# Reading mutations at a nanobody interface with a RadC-like JAB domain protein

The target is a RadC-like JAB domain-containing protein from Paenibacillus: MAIRYADLQVRESESPAYLTDEDTALVQRYILLGIVMLILDHDIRVMGTGSMKLPRLYESLLRGIQDRVLLEQASLRMQFRKTGIKLVEERRQKDGLETFYICRGSRHRCFLLWSYLKAESEQVIKQFYKG

The starting binder is a nanobody, numbered sequentially along its chain: EVQLLESGGGEVQPGGSLRLSCAASGFTVSGNAMSWYRQAPGKQREWVSHIYPWGETFYAESVKGRFTISRDNAKNTLYLQMSSLRAEDTAVYYCARLIRIGGFGDFVWGQGTLVTVKP

Structure prediction before any mutation:
């Protein structure tokens, strides 16, 4: 498990409730999968307007990946309800994505760099592409 | 409006079999990813089985080899064939449709059907 500078800043005690590593991982995964879906939505639209020779095939492959992502997203929503996590707001910043959430009644903040989100999105897509 | 209606639950002896049905309306079962979940009294709802639009199926380890998810496109119905039932399979079983809400995956649930396996 990689520790991120943004995760440490979220723990800067603006909200005094304790976060577990599992809470932090769930929130980061939620954010990441949302970004992955936006990337796939964009690329499917580009397939419809591009000069690809087999655009329907490529679109179908991307939609299959989306279906796998959607299942994990639905599972995450169930986990959020069980663990008391609720996303409040996202703010796009110069260097990354700032996310505010409530965890078991206390307010917290997560900041993920765009470079991190881009790199991890590729890894997620590769995982679903293979499986 | 009700999109998913489960049926086929009931009482059964250990080792018995039941087939659950989930009648769908307002969408096509074959074009959607569909799941079965179950919830025992006092416990969290847990995943049982899943079928993707292309037909690939997956099962929780606790039911693998005993349960089979399937669908009948002509009847627009999802099924769960349960065999070798055990007391720990007692639960309300829910049909679930995987959809997108607010740009994120989520489930639409049926109302559930009770399966009771007598001790």
């Amino acid at each position: 498990m990689a520790i991120r500078y943004a995760d440490l800043q979220v723990r800067e005690s603006e909200s005094p409730a304790y976060l577990t590593d599992e809470d932090t991982a769930l929130v980061q995964r939620y954010i990441l999968l949302g970004i992955v879906m936006l990337i796939l939505d964009h690329d499917i639209r580009v397939m419809g307007t591009g000069s690809m020779k087999l655009p329907r095939l490529y679109e179908s492959l991307l939609r299959g990946i989306q279906d796998r992502v959607l299942l994990e997203q639905a599972s995450l929503r169930m986990q959020f309800r069980k663990t008391g996590i609720k996303l409040v707001e996202e703010r796009r910043q110069k260097d990354g994505l700032e996310t505010f959430y409530i965890c078991r009644g206390s307010r917290h903040r997560c900041f993920l760099l765009w470079s991190y989100l881009k790199a991890e999105s590729e890894q997620v897509i590769k995982q679903f592409y293979k499986g | 409006e009700v999109q998913l209606l489960e049926s086929g639950g009931g009482e059964v002896q250990p080792g018995g079999s039941l087939r659950l049905s989930c009648a769908a309306s307002g969408f096509t079962v074959s074009g959607n990813a569909m799941s079965w979940y179950r919830q025992a009294p006092g416990k969290q709802r847990e995943w049982v089985s899943h079928i993707y639009p292309w037909g690939e199926t997956f099962y929780a380890e606790s039911v693998k080899g005993r349960f089979t998810i399937s669908r009948d496109n002509a009847k627009n119905t999802l099924y769960l064939q349960m065999s070798s039932l055990r007391a720990e399979d007692t639960a309300v079983y829910y049909c679930a449709r995987l959809i997108r809400i607010g740009g994120f995956g989520d489930f639409v649930w049926g109302q559930g059907t009770l399966v009771t396996v007598k001790p």

The site is mostly helical. The target's Leu70, Leu71, Ala74 and Met78 form a hydrophobic strip, flanked by Asp67 and Arg68 toward one end and Arg77 and Arg81 toward the other. The binder's CDR2 meets the Arg68 end, and its framework rests on Met78. CDR3 covers the strip and reaches a second helical stretch bearing the target's Tyr30, Gly34, Met37 and Asp41.

All structures and effects on binding are computed, not measured. Each variant is built on and compared with the best design so far, called the template.

## Arg100→Tyr/Phe104→Val

This CDR3 pair is predicted to destabilize the complex severely. In the template, Arg100 forms a salt bridge with target Asp41, while Phe104 lies against target Tyr30, Gly34, Gln73 and Arg77. The variant gives up both the charge and that ring's reach. It yields no reliable pose, so its new contacts are unknown.

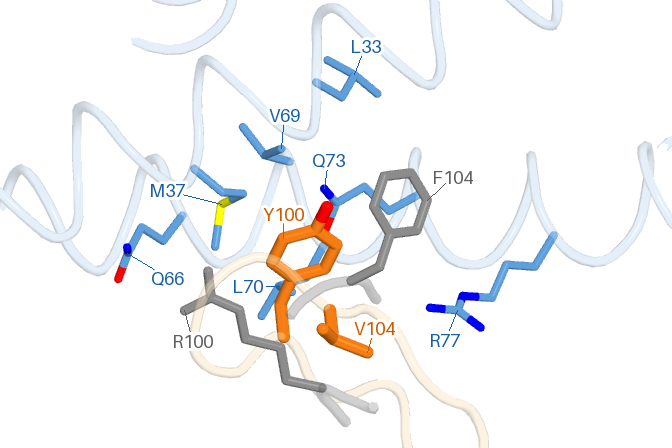
Arg100→Tyr/Phe104→Val is overlaid on the template pose, with old side chains gray, new ones orange and target residues, including Met37, Leu70 and Arg77, blue. Dashes in these pictures mark polar contacts in a single prediction; the text counts only contacts that most of the models share.

## His50→Trp

Tryptophan at this CDR2 position is predicted to be strongly destabilizing. His50 touches target Leu71, and although a larger ring might seem a good partner for leucine, the variant cannot be placed with confidence. There may be too little room.

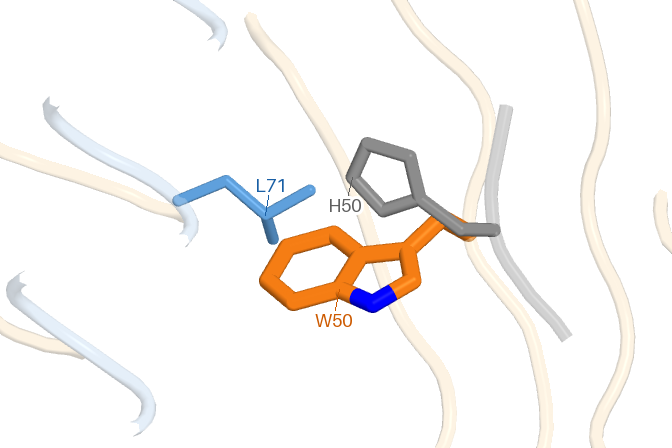
His50→Trp is shown beside target Leu71.

## Glu56→Tyr/Gly105→Tyr

A large destabilization is predicted for these two tyrosines. Glu56 in CDR2 pairs with target Arg68, and the backbone of Gly105 in CDR3 hydrogen-bonds to target Gln73, Ala74 and Arg77. Losing the charge could be responsible, as could adding bulk where the loop hugs the helix.

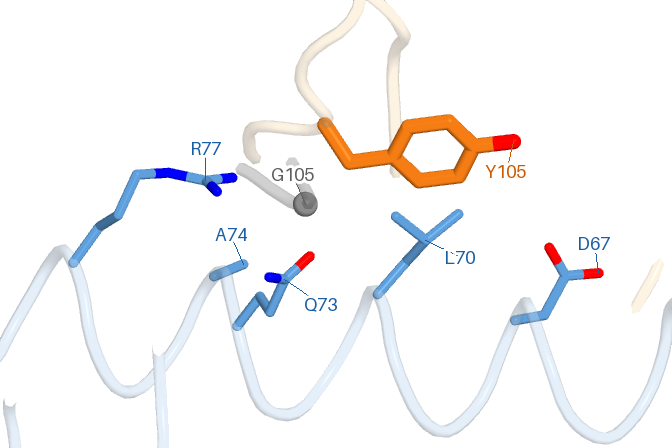
Gly105→Tyr appears with target Leu70, Gln73, Ala74 and Arg77.

## Ser35→Tyr/Phe104→Ala

Together, these mutations are predicted to destabilize the complex greatly. Ser35 in CDR1 only grazes target Leu71, and tyrosine demands much more space there. Alanine meanwhile removes the ring facing target Tyr30 and Gly34. The two effects cannot be separated.

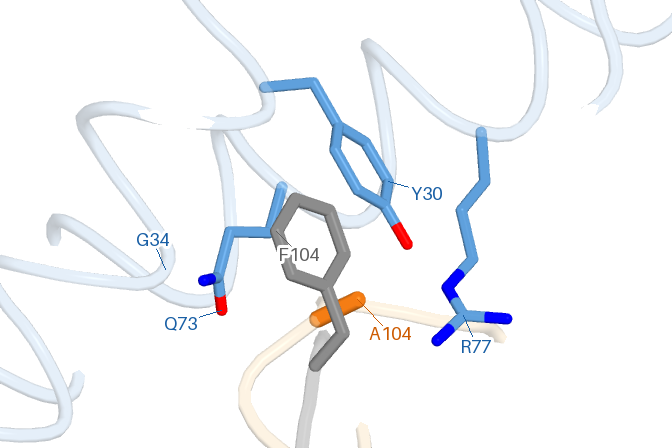
Phe104→Ala is superimposed on the template pose near target Tyr30, Gly34, Gln73 and Arg77.

## Phe104→Gly

On its own, Phe104→Gly is predicted to destabilize the complex sharply, which isolates this position as important. Target Gly34 has no side chain, leaving a surface that an aromatic ring can cover closely. Glycine in the binder offers no such cover and probably loosens the loop too.

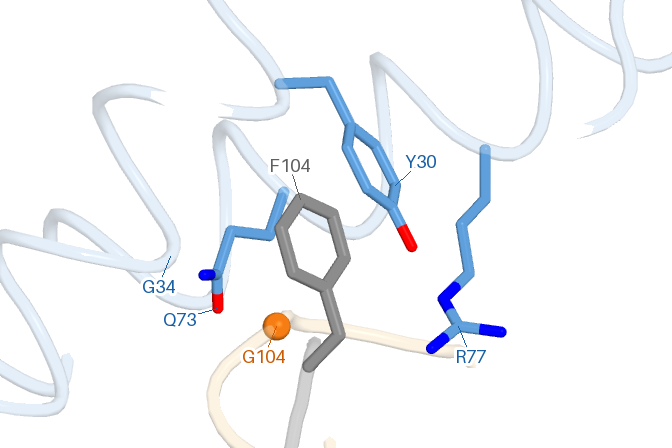
Phe104→Gly is set on the template pose among target Tyr30, Gly34, Gln73 and Arg77.

## Tyr52→Gln/Arg100→Leu

The modelled complex is far less stable with this pair. Tyr52 in CDR2 rests on target Asp67 and Arg68, and glutamine lacks its broad face. Leucine might mimic the packing of Arg100 against target Met37 and Leu70, but it cannot form the salt bridge to Asp41.

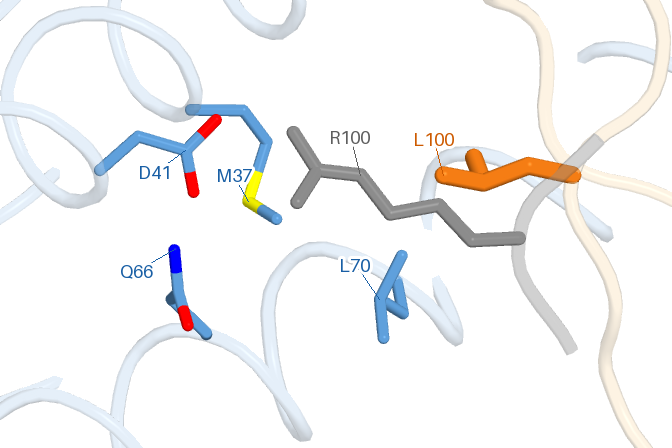
Arg100→Leu is placed on the template pose with target Met37, Asp41, Gln66 and Leu70.

## Tyr52→Ala/Glu56→Leu

Changing these two CDR2 residues is predicted to destabilize the complex heavily. Both engage target Arg68 in the template, one by packing and the other by charge. No dependable pose emerges, plausibly because two aliphatic side chains offer that arginine little.

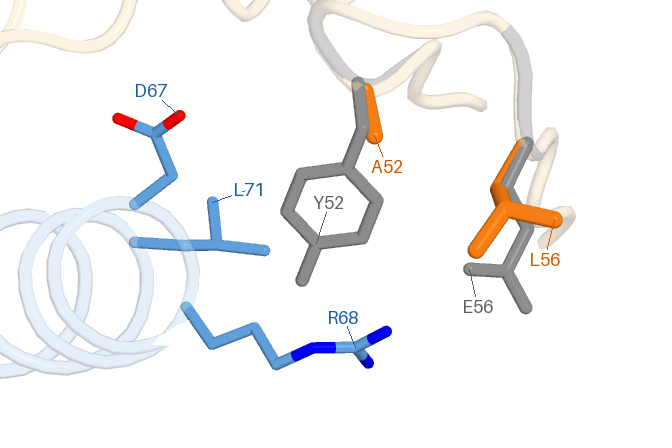
Tyr52→Ala/Glu56→Leu is overlaid on the template pose beside target Asp67, Arg68 and Leu71.

## Asp106→Ser

This single CDR3 mutation is enough for a large predicted destabilization. Asp106 forms salt bridges with target Arg77 and Arg81, which lie about a helical turn apart. Serine is also small and polar but is neutral, suggesting that the carboxylate matters here.

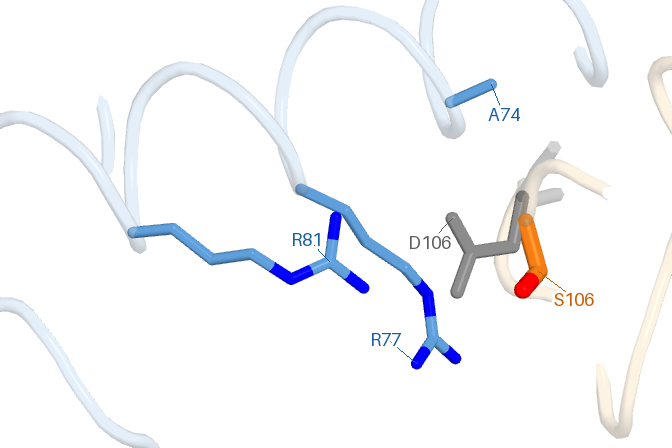
Asp106→Ser is drawn on the template pose with target Ala74, Arg77 and Arg81.

## Phe104→Pro/Asp106→Ser

This combination is also predicted to destabilize the complex severely. Both original side chains contact target Arg77, and proline restricts the backbone as well as removing the aromatic ring. Since Asp106→Ser is so costly alone, proline's share is unknown.

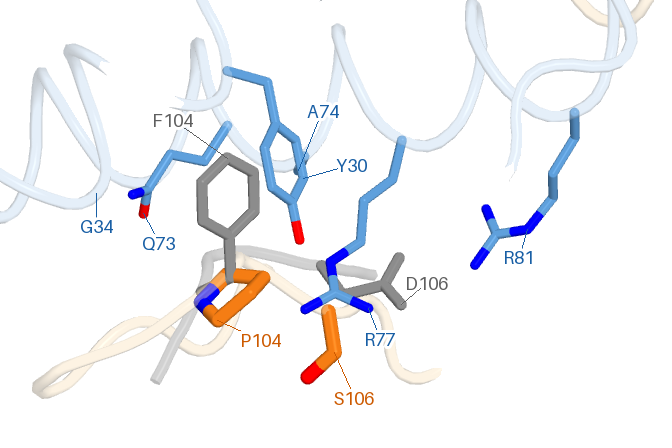
Phe104→Pro/Asp106→Ser is superimposed on the template pose near target Tyr30, Gly34, Arg77 and Arg81.

## Arg100→Lys/Phe107→Leu

These conservative CDR3 mutations are predicted to be strongly destabilizing. Lysine keeps the charge but lacks the reach and forked tip that arginine presents to target Asp41. Leucine stays hydrophobic but is smaller than Phe107, which spans target Leu71, Ala74 and Met78. Shape seems to matter at one or both positions.

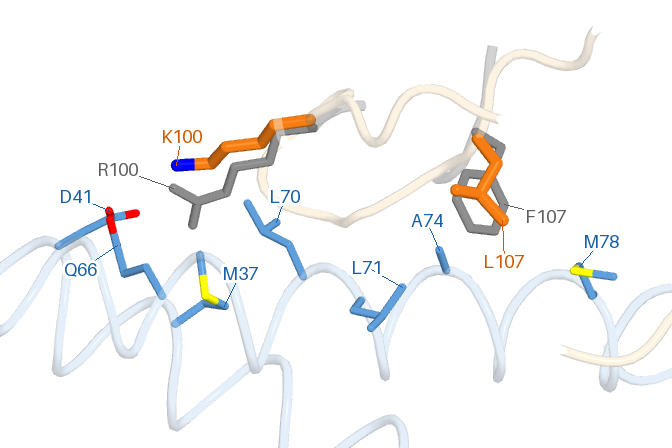
Arg100→Lys/Phe107→Leu appears with target Met37, Asp41, Leu71, Ala74 and Met78.

## Leu98→Thr/Asp106→Glu

Predicted stability falls steeply with this CDR3 pair. Leu98 sits on target Leu70 and Leu71, a greasy patch that the shorter, polar threonine probably suits poorly. Glutamate keeps the charge of Asp106, but its extra length may misalign it with the target's arginines.

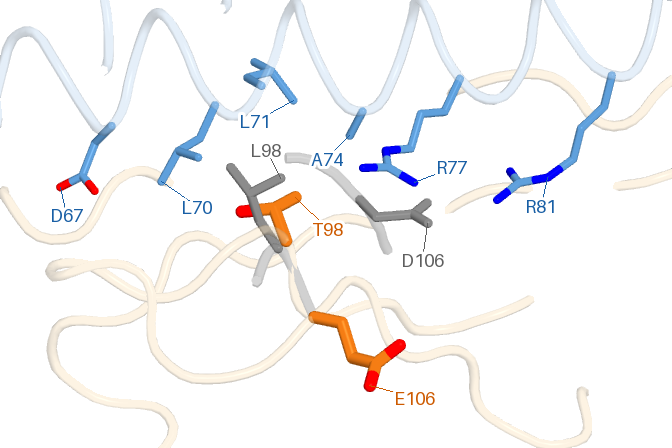
Leu98→Thr/Asp106→Glu is set on the template pose by target Leu70, Leu71, Arg77 and Arg81.

## Phe104→Gly/Asp106→Gln

This variant is predicted to destabilize the complex. The binder adopts a different pose, in which Gly104 only brushes target Asp41 and Gln106 has no lasting partner. The former ring packing and salt bridges are gone. The contacts do not explain why the penalty is milder than for Phe104→Gly alone.

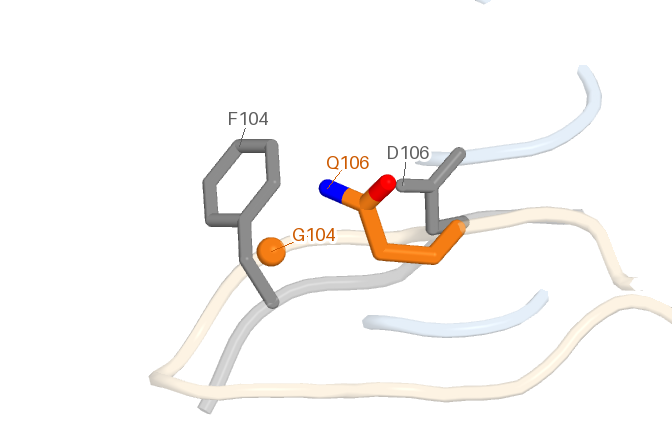
Phe104→Gly/Asp106→Gln is shown with the template binder superimposed on the variant's pose.

## Ile99→Met

Methionine at this CDR3 position is expected to destabilize the complex. Ile99 makes only glancing contact with target Leu70, Met99 makes no consistent contact, and the pose changes. So small a contact hardly explains the result, but the branched isoleucine may help shape the loop.

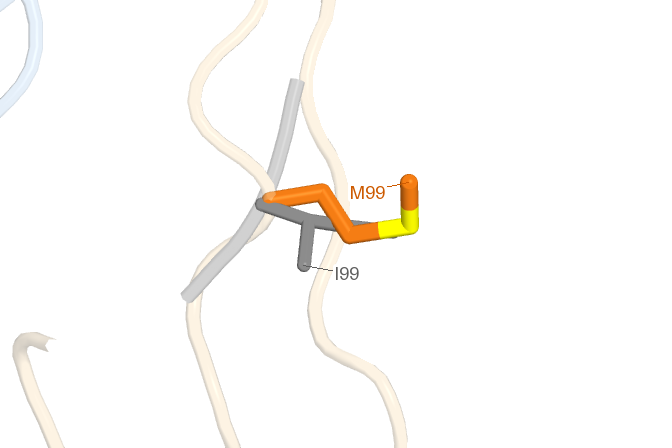
Ile99→Met is shown with the template binder placed on the variant's pose.

## Trp54→Ser/Phe104→Tyr

This pair is predicted to stabilize the complex, and it becomes the template. Tyr104 keeps a ring against target Tyr30, Gly34 and Gln73 and adds a hydrogen bond to Glu90, on a target strand. It no longer packs against target Arg77, which also loses its hydrogen bond to the backbone of binder Ile101.

In CDR2, Ser54 gives up the contacts that tryptophan makes with target Gly64, Asp67 and Arg68, so these appear dispensable. The tyrosine hydroxyl is a tempting explanation for the gain, but neither mutation is tested alone.

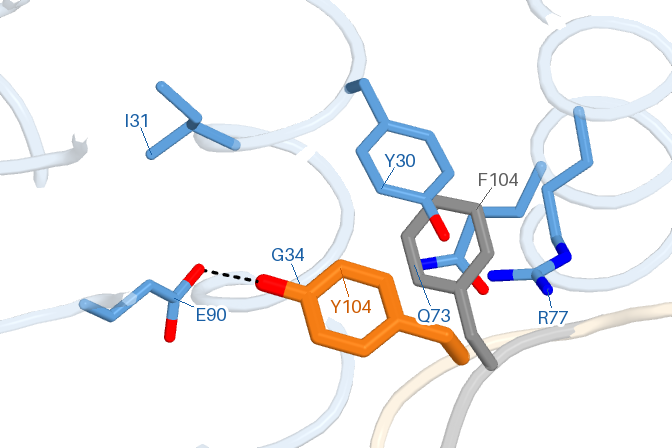
Phe104→Tyr appears among target Tyr30, Gly34, Gln73, Arg77 and Glu90.

## Gly103→Arg

Arginine at this CDR3 position is predicted to stabilize the complex further, and it is carried forward. Gly103 offers only a backbone hydrogen bond to target Gln73. Arg103 retains it, lays its long side chain against target Gly34 and Leu38, and forms a salt bridge with Glu90. These additions apparently outweigh the nearby positive charge of target Arg92 and the loss of binder Tyr104's bond to Glu90.

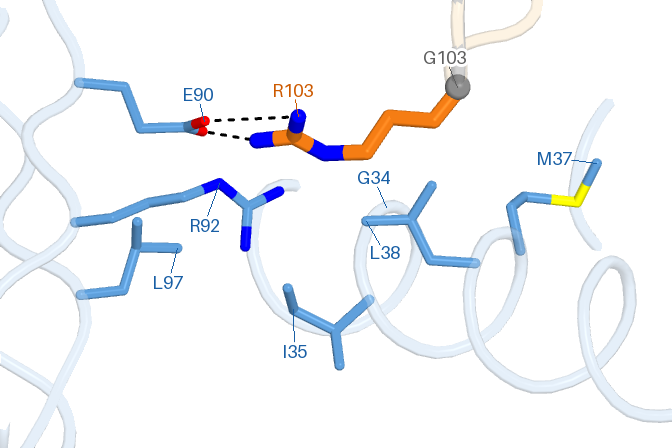
Gly103→Arg is drawn with target Gly34, Leu38, Glu90 and Arg92.

## Leu98→Trp

A large predicted destabilization follows from Leu98→Trp, so the template is unchanged. Leucine already fits against target Leu70 and Leu71, and tryptophan yields no trustworthy pose. As at binder position 50, the likely reason is crowding over the hydrophobic strip.

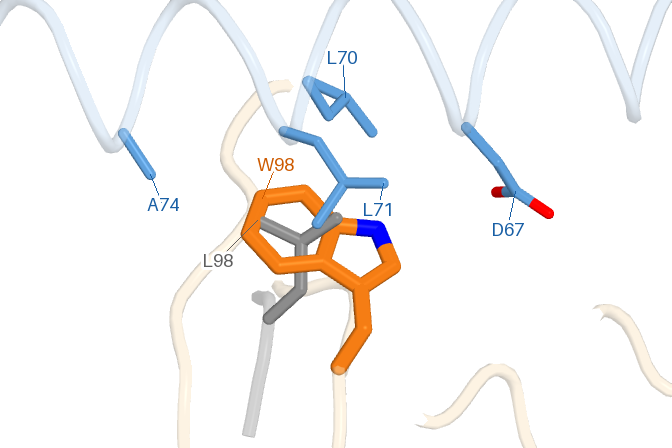
Leu98→Trp is shown near target Asp67, Leu70, Leu71 and Ala74.

## Ala33→Val/Phe58→Glu

These mutations are predicted to stabilize the complex, and both join the template. In CDR1, Ala33 has no persistent contact, whereas valine reaches target Asp67 and Leu71. In CDR2, Phe58 only skims target Arg68, whereas glutamate forms a salt bridge with it alongside binder Glu56. Either the modest added bulk or the matching charge could account for the gain.

Other binder residues adjust. Tyr52 gains a hydrogen bond to target Arg68 and loses its packing on Asp67, Tyr104 regains its bond to target Glu90, and Gly105 loses its backbone bond to target Arg77.

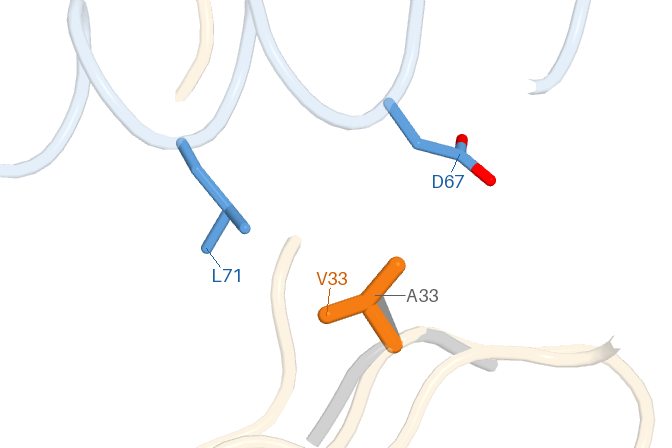
Ala33→Val appears beside target Asp67 and Leu71.

## Arg103→His/Gly105→Trp

This CDR3 pair is predicted to destabilize the complex severely and is not kept. Histidine, shorter and mostly neutral, is unlikely to replace Arg103's salt bridge to target Glu90. Tryptophan adds bulk where the Gly105 backbone bonds to target Gln73. Without a reliable pose, both explanations remain inferences.

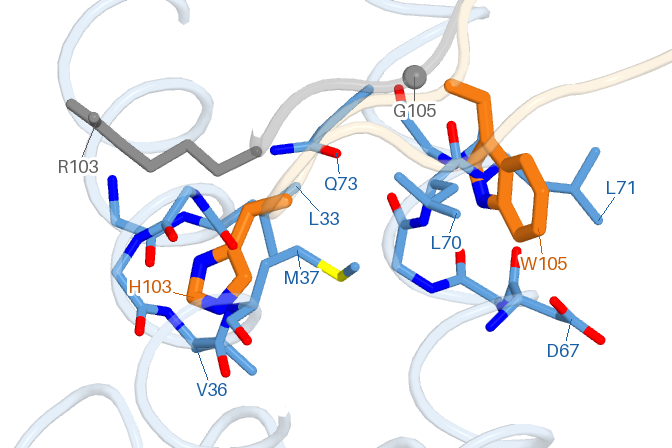
Arg103→His/Gly105→Trp is overlaid on the template pose near target Gly34, Met37, Leu70 and Gln73.

## Ala33→Val/Trp54→Ser/Phe58→Glu/Gly103→Arg/Phe104→Tyr

The best design overall carries these five mutations. Its interface is modelled with confidence, and its complex is predicted to be far more stable than the starting one.

Its sequence is: EVQLLESGGGEVQPGGSLRLSCAASGFTVSGNVMSWYRQAPGKQREWVSHIYPSGETEYAESVKGRFTISRDNAKNTLYLQMSSLRAEDTAVYYCARLIRIGRYGDFVWGQGTLVTVKP

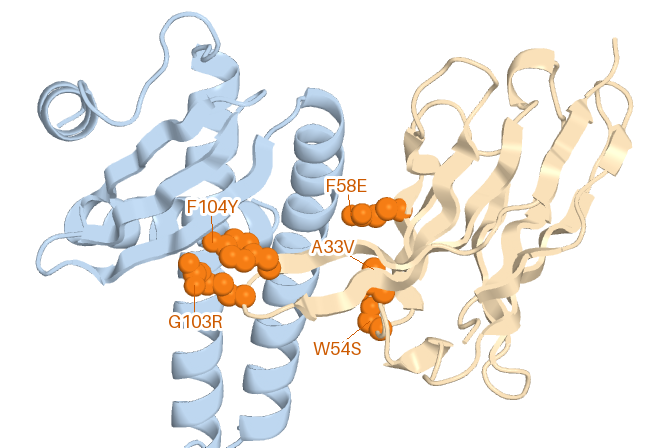
The whole final complex shows the target in pale blue, the binder in pale orange and the side chains that differ from the start as orange spheres.

## What this target wants from a binder

The predictions favor a closely fitted hydrophobic center. Binder Val33, His50, Leu98 and Phe107 cover the strip around target Leu71, while framework Tyr37, Arg45 and Trp109 gather on target Met78.

Around that center, they favor complementary charges. Acids at binder positions 56 and 58, supported by Tyr52, meet target Arg68, and aspartate at 106 meets target Arg77 and Arg81. Arginines at binder positions 100 and 103 pair with target Asp41 and Glu90, respectively. CDR3 also does best with an aromatic ring at 104, tyrosine in the best design, and glycine at 105.

The clearest things to avoid are tryptophan at 50 or 98, methionine at 99, and loss of the ring at 104 or the charge at 106. Bulky residues at 105 and replacements for Tyr52, Glu56, Arg100 or Phe107 also look unfavorable, though that evidence comes only from paired mutations.